# Side-chain changes in a minibinder against a bacterial ferredoxin

The target is a bacterial ferredoxin.

Target sequence: MKRFEKHIFICENKRPPDDPKGCCSDKGSPEIKAKFKQRIKELGLKSEVRANTSGCLDACEFGVTVVVYPEQIWYGGVTLNDVEEILQSHIINNKPVERLFIKHPNFNKDAIKI

Starting binder sequence: GMTLDEFVNMVRKEKDLDEAIDKAMAVGIRLEGKFGPQFDPIMRRFHKNMPDNKKELEKLVEREFGSPETQAALADL

The predicted pose of the binder on its target:
């Protein structure tokens, strides 16, 4: 039984300033999370979709990282300008945004294969 | 990292069921990110068996994350 149709998880971690991986918080993940929550409310989706932080996903080199369930799609390089496209295409229309897929063997195996 | 008991306690302490579910899912997603897709079946079963209350959520966490392999991965998060 599902309580919500989709869950959006935004990577939120903080690393020391000199960490070579960087961190999603320094790349704009708090603003991206806020935009997701704002737009979900404005679009009337709060009963169907949740957006929350995931903590550190160990994928900061691909950051900002966003994961969507139930499809288990991992997006990388997400900016504020991408939030609306993810909502309109993936969340509302069930069409994942392929240009943002993380292209790594550990992520999106089923989706990339198609 | 965390132990299974710490994970269950984290879920137990969160009084809002929807937030508790989000926190539990976030742990499973962190396992996928760090250790790879071998943890996908846990998250699929978690999503398929979404609980209606906190007690069922705690049982689901204990069941799905309780194997020695998964507990070792939790400790390495």
């Amino acid at each position: 039984m599902k309580r919500f149709e989709k869950h959006i998880f935004i990577c939120e971690n903080k690393r020391p300033p000199d960490d070579p991986k960087g961190c999603c918080s320094d790349k704009g993940s708090p603003e991206i999370k806020a935009k997701f929550k704002q737009r979900i409310k404005e679009l009337g989706l709060k009963s169907e979709v949740r957006a929350n932080t995931s903590g550190c996903l160990d994928a900061c080199e691909f950051g900002v990282t966003v994961v969507v369930y139930p499809e288990q799609i991992w997006y990388g390089g997400v900016t504020l300008n991408d939030v609306e496209e993810i909502l309109q295409s993936h969340i509302i229309n069930n069409k994942p945004v392929e240009r943002l897929f993380i292209k790594h063997p550990n992520f999106n195996k089923d989706a990339i294969k198609i | 990292g965390m132990t299974l008991d710490e994970f269950v306690n984290m879920v137990r302490k969160e009084k809002d069921l929807d937030e508790a579910i989000d926190k539990a899912m976030a742990v499973g997603i962190r396992l996928e990110g760090k250790f790879g897709p071998q943890f996908d079946p846990i998250m699929r079963r978690f999503h398929k068996n979404m609980p209606d209350n906190k007690k069922e959520l705690e049982k689901l966490v204990e069941r799905e994350f309780g194997s020695p392999e998964t507990q070792a991965a939790l400790a390495d998060l």

All structures and binding outcomes described here were predicted by computation, and none was measured.

## 1. H47A

The first candidate, H47A in helix 3 of the binder, was predicted to bind about as well as the starting design. The histidine had rested against the target's K2 and P70, whereas alanine touched Y69 and P70. Elsewhere, binder E32 picked up contact with target W74. The imidazole ring appeared dispensable, but removing it brought no advantage, and the starting design remained the incumbent.

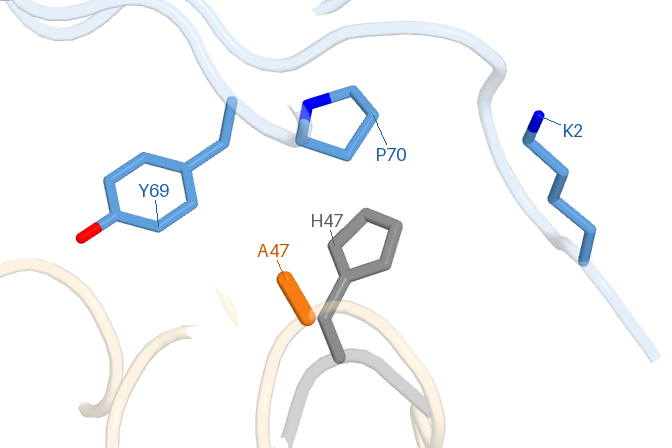
H47A is shown near target K2, Y69 and P70, with the old side chain in gray, the new one in orange and target residues in blue. The close-ups each come from a single predicted structure, whose polar contacts are dashed; some don't hold up in repeat predictions, and the text doesn't count them.

## 2. H47L

Leucine at the same position, H47L, also left predicted binding essentially unchanged. Like alanine, it kept the contact with target P70 and traded K2 for Y69, while binder D40 gained a hydrogen bond to target Q72. With both a small and a larger nonpolar side chain matching histidine, this position seemed tolerant. The incumbent stayed.

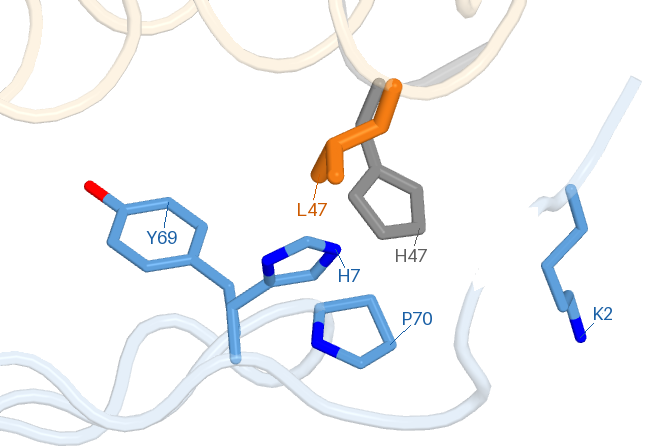
H47L is shown with target K2, H7, Y69 and P70.

## 3. D40S

D40S, also in helix 3, made no appreciable difference to predicted binding. The aspartate had only grazed target Q72, and the serine formed a backbone hydrogen bond to it. A new hydrogen bond need not be a net gain, since its partners must give up bonds to water. The change was not adopted.

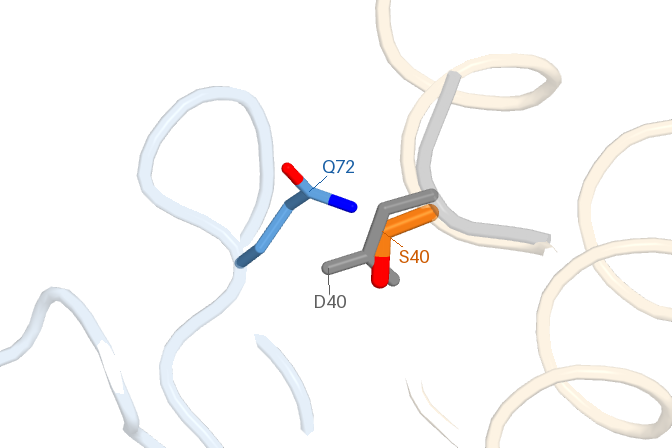
D40S is shown beside target Q72.

## 4. I29E

In helix 2, I29E was predicted to impair binding severely. The isoleucine had sat against the target's F9, L57, Y69 and W74, a largely hydrophobic patch. The candidate could not be placed reliably on the target, so its contacts were unknown. The cost of burying a carboxylate among these residues was a likely explanation, and the change was discarded.

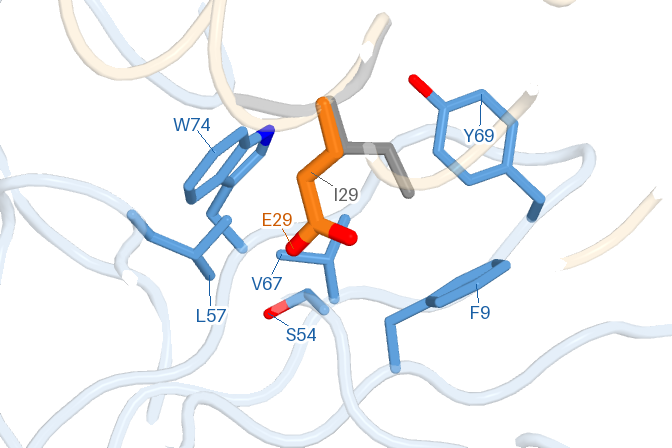
I29E is laid onto the earlier design's pose, with target F9, S54, L57, V67, Y69 and W74.

## 5. D18F

Predicted binding held steady with D18F in helix 2. The aspartate had formed a salt bridge with target R3 and touched F4 and R50, while phenylalanine lay against only R3 and F4. Packing by the ring may have offset the lost charge pair, or the salt bridge may have contributed little. The incumbent kept its aspartate.

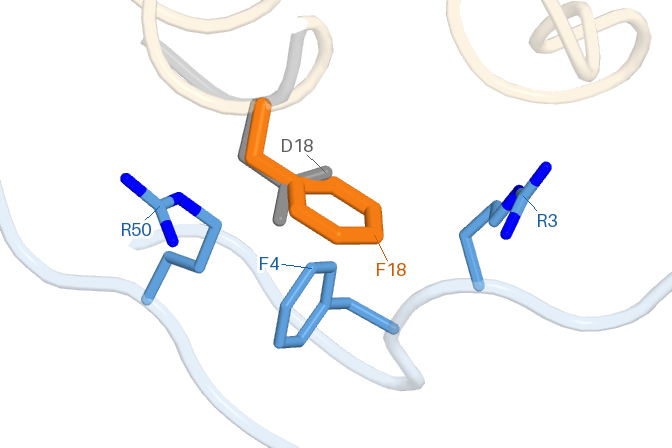
D18F is shown with target R3, F4 and R50.

## 6. D52P

D52P, in a binder loop, was predicted neither to improve nor to impair binding. The aspartate had touched target M1, but proline had no lasting contact with the target, and binder E32 again reached target W74. The contact at the target's N terminus seemed to matter little. This candidate was set aside.

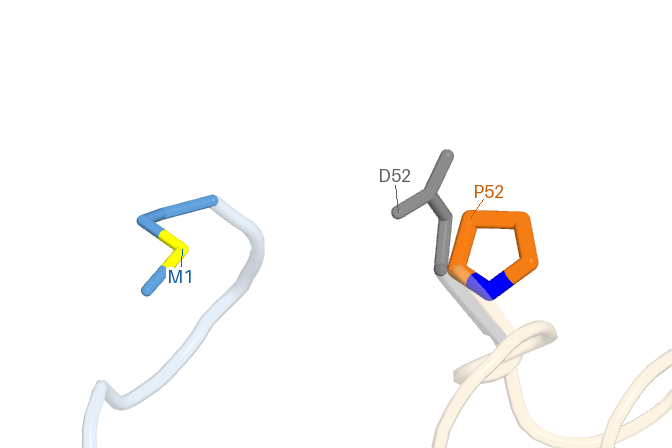
D52P is shown near target M1.

## 7. I29A

The next candidate, I29A, was predicted to improve binding. Where isoleucine had touched target F9, L57, Y69 and W74, alanine touched only Y69. Other contacts shifted around it: binder R30 met target S54 and binder E32 met W74, while binder D18 lost its packing with target R50 and binder E19 its hydrogen bond to N52.

A methyl group may have let helix 2 settle more comfortably against the target while keeping the site nonpolar, which glutamate could not do. Alanine also favors helices. I29A became the incumbent.

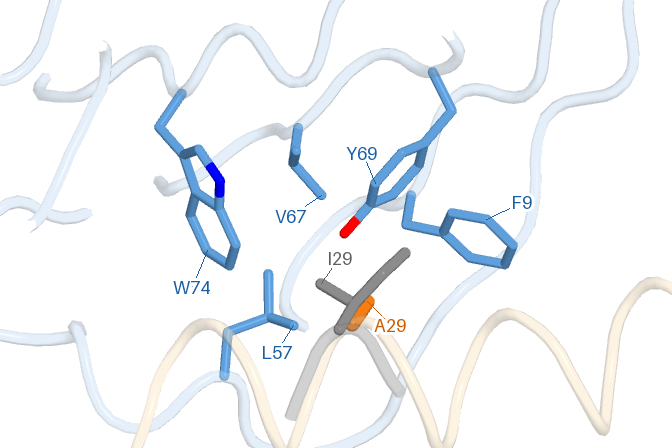
I29A is shown with target F9, L57, V67, Y69 and W74.

## 8. R44A

R44A, in helix 3 of the new incumbent, had a negligible effect on predicted binding. The arginine had made a hydrogen bond to target Q72 and a salt bridge with D110, whereas alanine merely brushed Q72. Long, flexible side chains pay a price for being held in place, which may explain why these interactions were expendable. Arginine was retained.

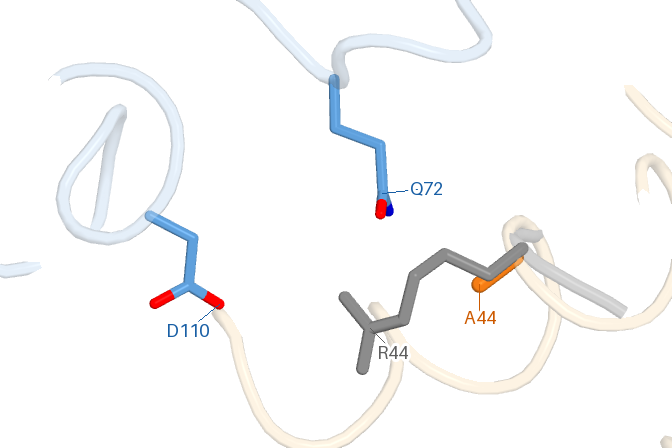
R44A is shown with target Q72 and D110.

## 9. A29S

A29S was predicted to impair binding sharply. Alanine's packing against target Y69 gave way to a hydrogen bond from serine to the same residue. Binder A26 lost contact with target F9 and binder R30 with S54, while binder H47 and M50 both reached target H7.

Small size alone was evidently insufficient. Together with the glutamate result, this suggested that a polar group was costly on this patch, even when it found a partner. The incumbent kept A29.

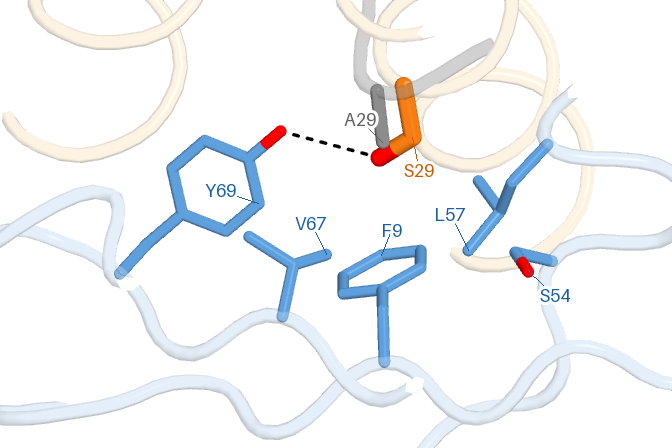
A29S is shown with target F9, S54, L57, V67 and Y69.

## 10. D40S

Made this time alongside A29, D40S was predicted to improve binding. In the incumbent, D40 already had a backbone hydrogen bond to target Q72 and also packed against it. Serine kept the bond without the packing, so the contacts did not explain the gain.

Shedding a charge near the interface may have helped once position 29 was smaller. Because the same change had been neutral alongside I29, its value appeared to depend on the background. The candidate carrying A29 and S40 became the incumbent.

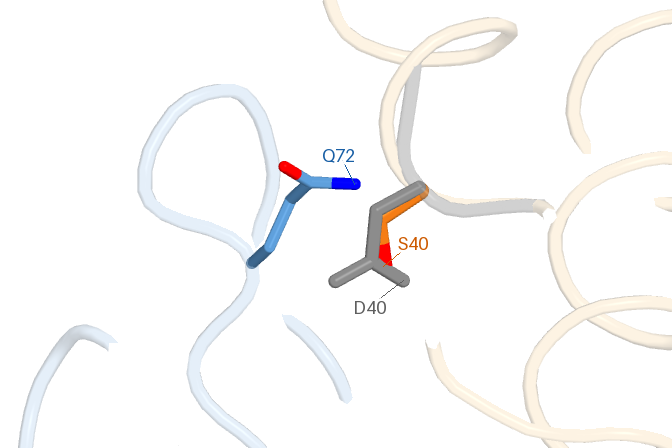
D40S is shown next to target Q72 in the binder carrying A29.

## 11. A72K

With A72K, in helix 5 of the binder, predicted binding stayed about level. Neither alanine nor lysine made a persistent contact with the target, so the added positive charge had no evident partner there. The change was not carried forward.

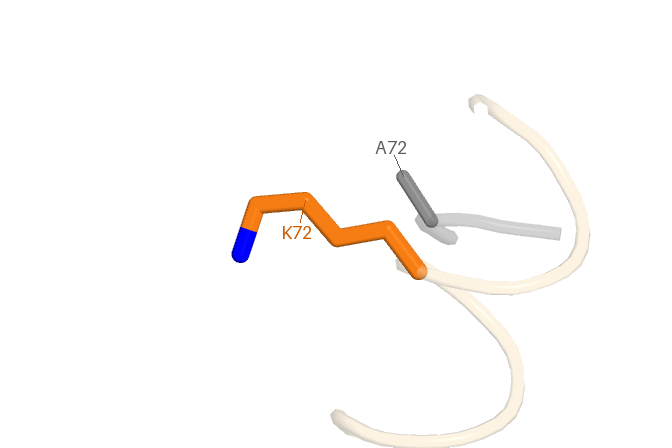
A72K is shown with no target residue close enough to be drawn.

## 12. E32F

E32F, in helix 2, was predicted to impair binding. The glutamate had been hydrogen-bonded to target Y69, Q72 and W74 and had packed against W74. Phenylalanine packed against W74 and F107 but could form none of those bonds. Elsewhere, binder D18 regained contact with target R50, and binder S40 added a hydrogen bond to target Q72 as binder R44 lost its own.

Aromatic packing apparently could not make up for the missing polar partner, and the candidate was rejected.

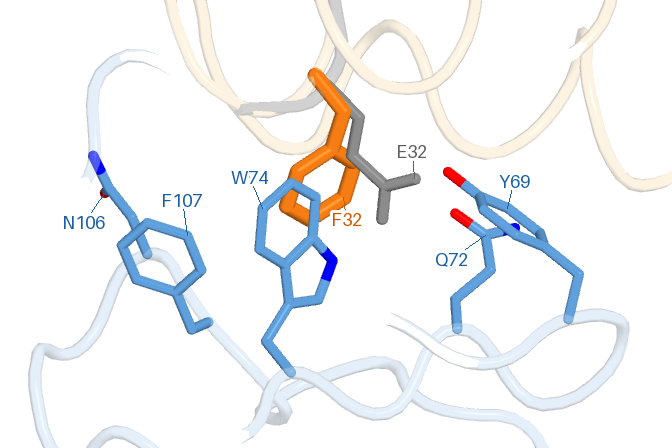
E32F is shown with target Y69, Q72, W74, N106 and F107.

## 13. E32Q

Glutamine at that position, E32Q, was predicted to improve binding. It preserved the hydrogen bonds to target Y69 and Q72, lost the one to W74, and packed against both Y69 and W74. Binder S40 gained a hydrogen bond to target Q72 and binder R44 lost one, but that exchange had also occurred with phenylalanine and so could not alone explain the benefit.

A neutral amide can donate and accept hydrogen bonds and is easier to bury than a carboxylate, which probably suited a site lined by aromatic rings with polar edges. E32Q joined I29A and D40S in the incumbent.

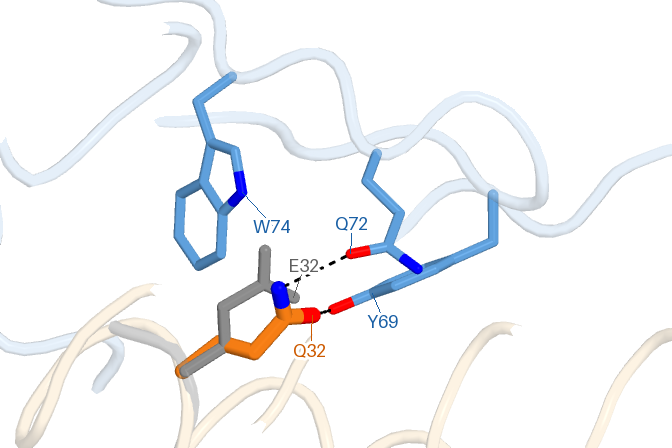
E32Q is shown with target Y69, Q72 and W74.

## 14. P51R

A large impairment of binding was predicted for P51R, in the binder loop after helix 3. Proline had made only glancing contact with target R3, and arginine grazed M1 and R3, while binder H47 lost contact with target K2. These small shifts did not account for so large an effect. Proline may have held the loop in shape, or arginine may have been repelled by the target's K2 and R3. The proline stayed.

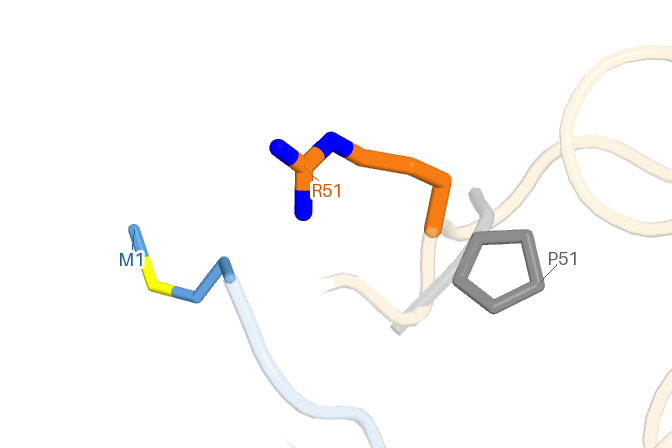
P51R is shown near target M1.

## 15. R44T

R44T left predicted binding much as it was. By now the arginine scarcely touched target Q72, and threonine formed a hydrogen bond to it. As with R44A, altering the interaction between this position and Q72 seemed to count for little. The incumbent was unchanged.

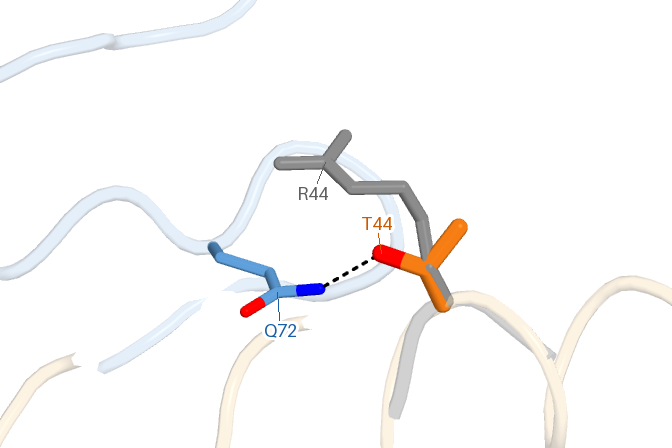
R44T is shown beside target Q72.

## 16. M25F

In helix 2, M25F was predicted to impair binding. Phenylalanine touched the same target residues as methionine: H7, F9 and Y69. However, binder Q32 lost its packing against Y69, while binder S40 reached target D110 and binder M50 reached H7. A rigid ring may have fitted this aromatic surface less well than a flexible chain and displaced its neighbors. Methionine was kept.

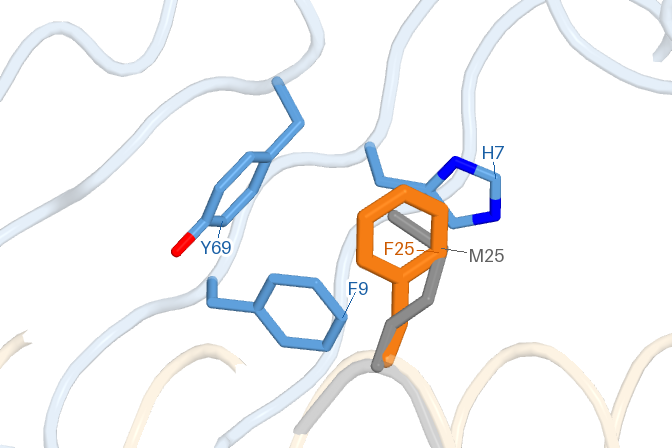
M25F is shown with target H7, F9 and Y69.

## 17. M43F

M43F, in helix 3, was predicted to impair binding greatly. Both side chains packed against target Y69, so the contacts offered no clear explanation. The ring might have crowded the space beside Y69 or disturbed the binder's own helix packing. The change was dropped.

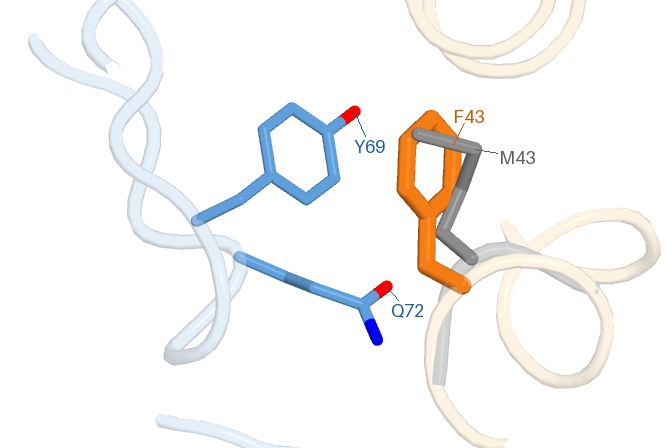
M43F is shown with target Y69 and Q72.

## The resulting design and what the target favors

The best design overall carried I29A, D40S and E32Q. It was predicted to bind far better than the starting design, with a confidently modelled interface.

Final binder sequence: GMTLDEFVNMVRKEKDLDEAIDKAMAVGARLQGKFGPQFSPIMRRFHKNMPDNKKELEKLVEREFGSPETQAALADL

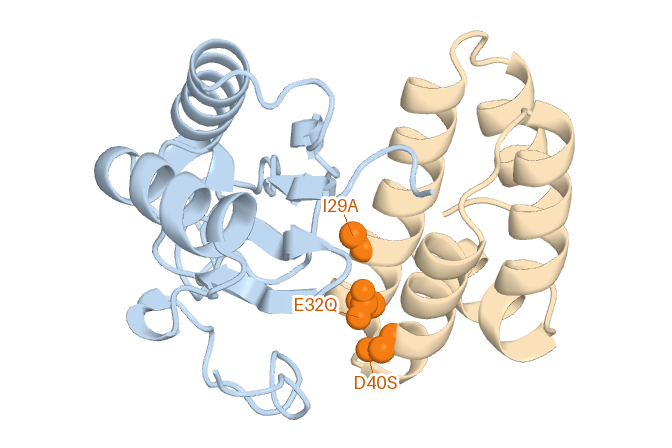
The whole final complex is shown with the target in pale blue, the binder in pale orange and the side chains that differ from the start as orange spheres.

The modelled interface centered on target Y69 and its strand neighbors H7, F9, Q72 and W74, met by binder positions 25, 29, 32, 40 and 43. The predictions favored a small nonpolar side chain at 29 and flexible methionines at 25 and 43. At 32 they favored a neutral amide able to bond with target Y69 and Q72. Serine at 40, beside Q72, was preferred once alanine occupied 29.

Binder D22 formed a salt bridge with target R50 and a hydrogen bond to N52, and binder A26 packed against target F9 and S54, but neither position was varied. Binder positions 18, 44, 47, 52 and 72 tolerated the changes tried without benefiting from them.

The predictions argued against glutamate or serine at binder position 29, phenylalanine at 25, 32 or 43, and arginine in place of P51. Overall, they favored a close, uncrowded fit around target Y69, with nonpolar side chains on the hydrophobic patch and uncharged hydrogen-bonding groups toward Q72.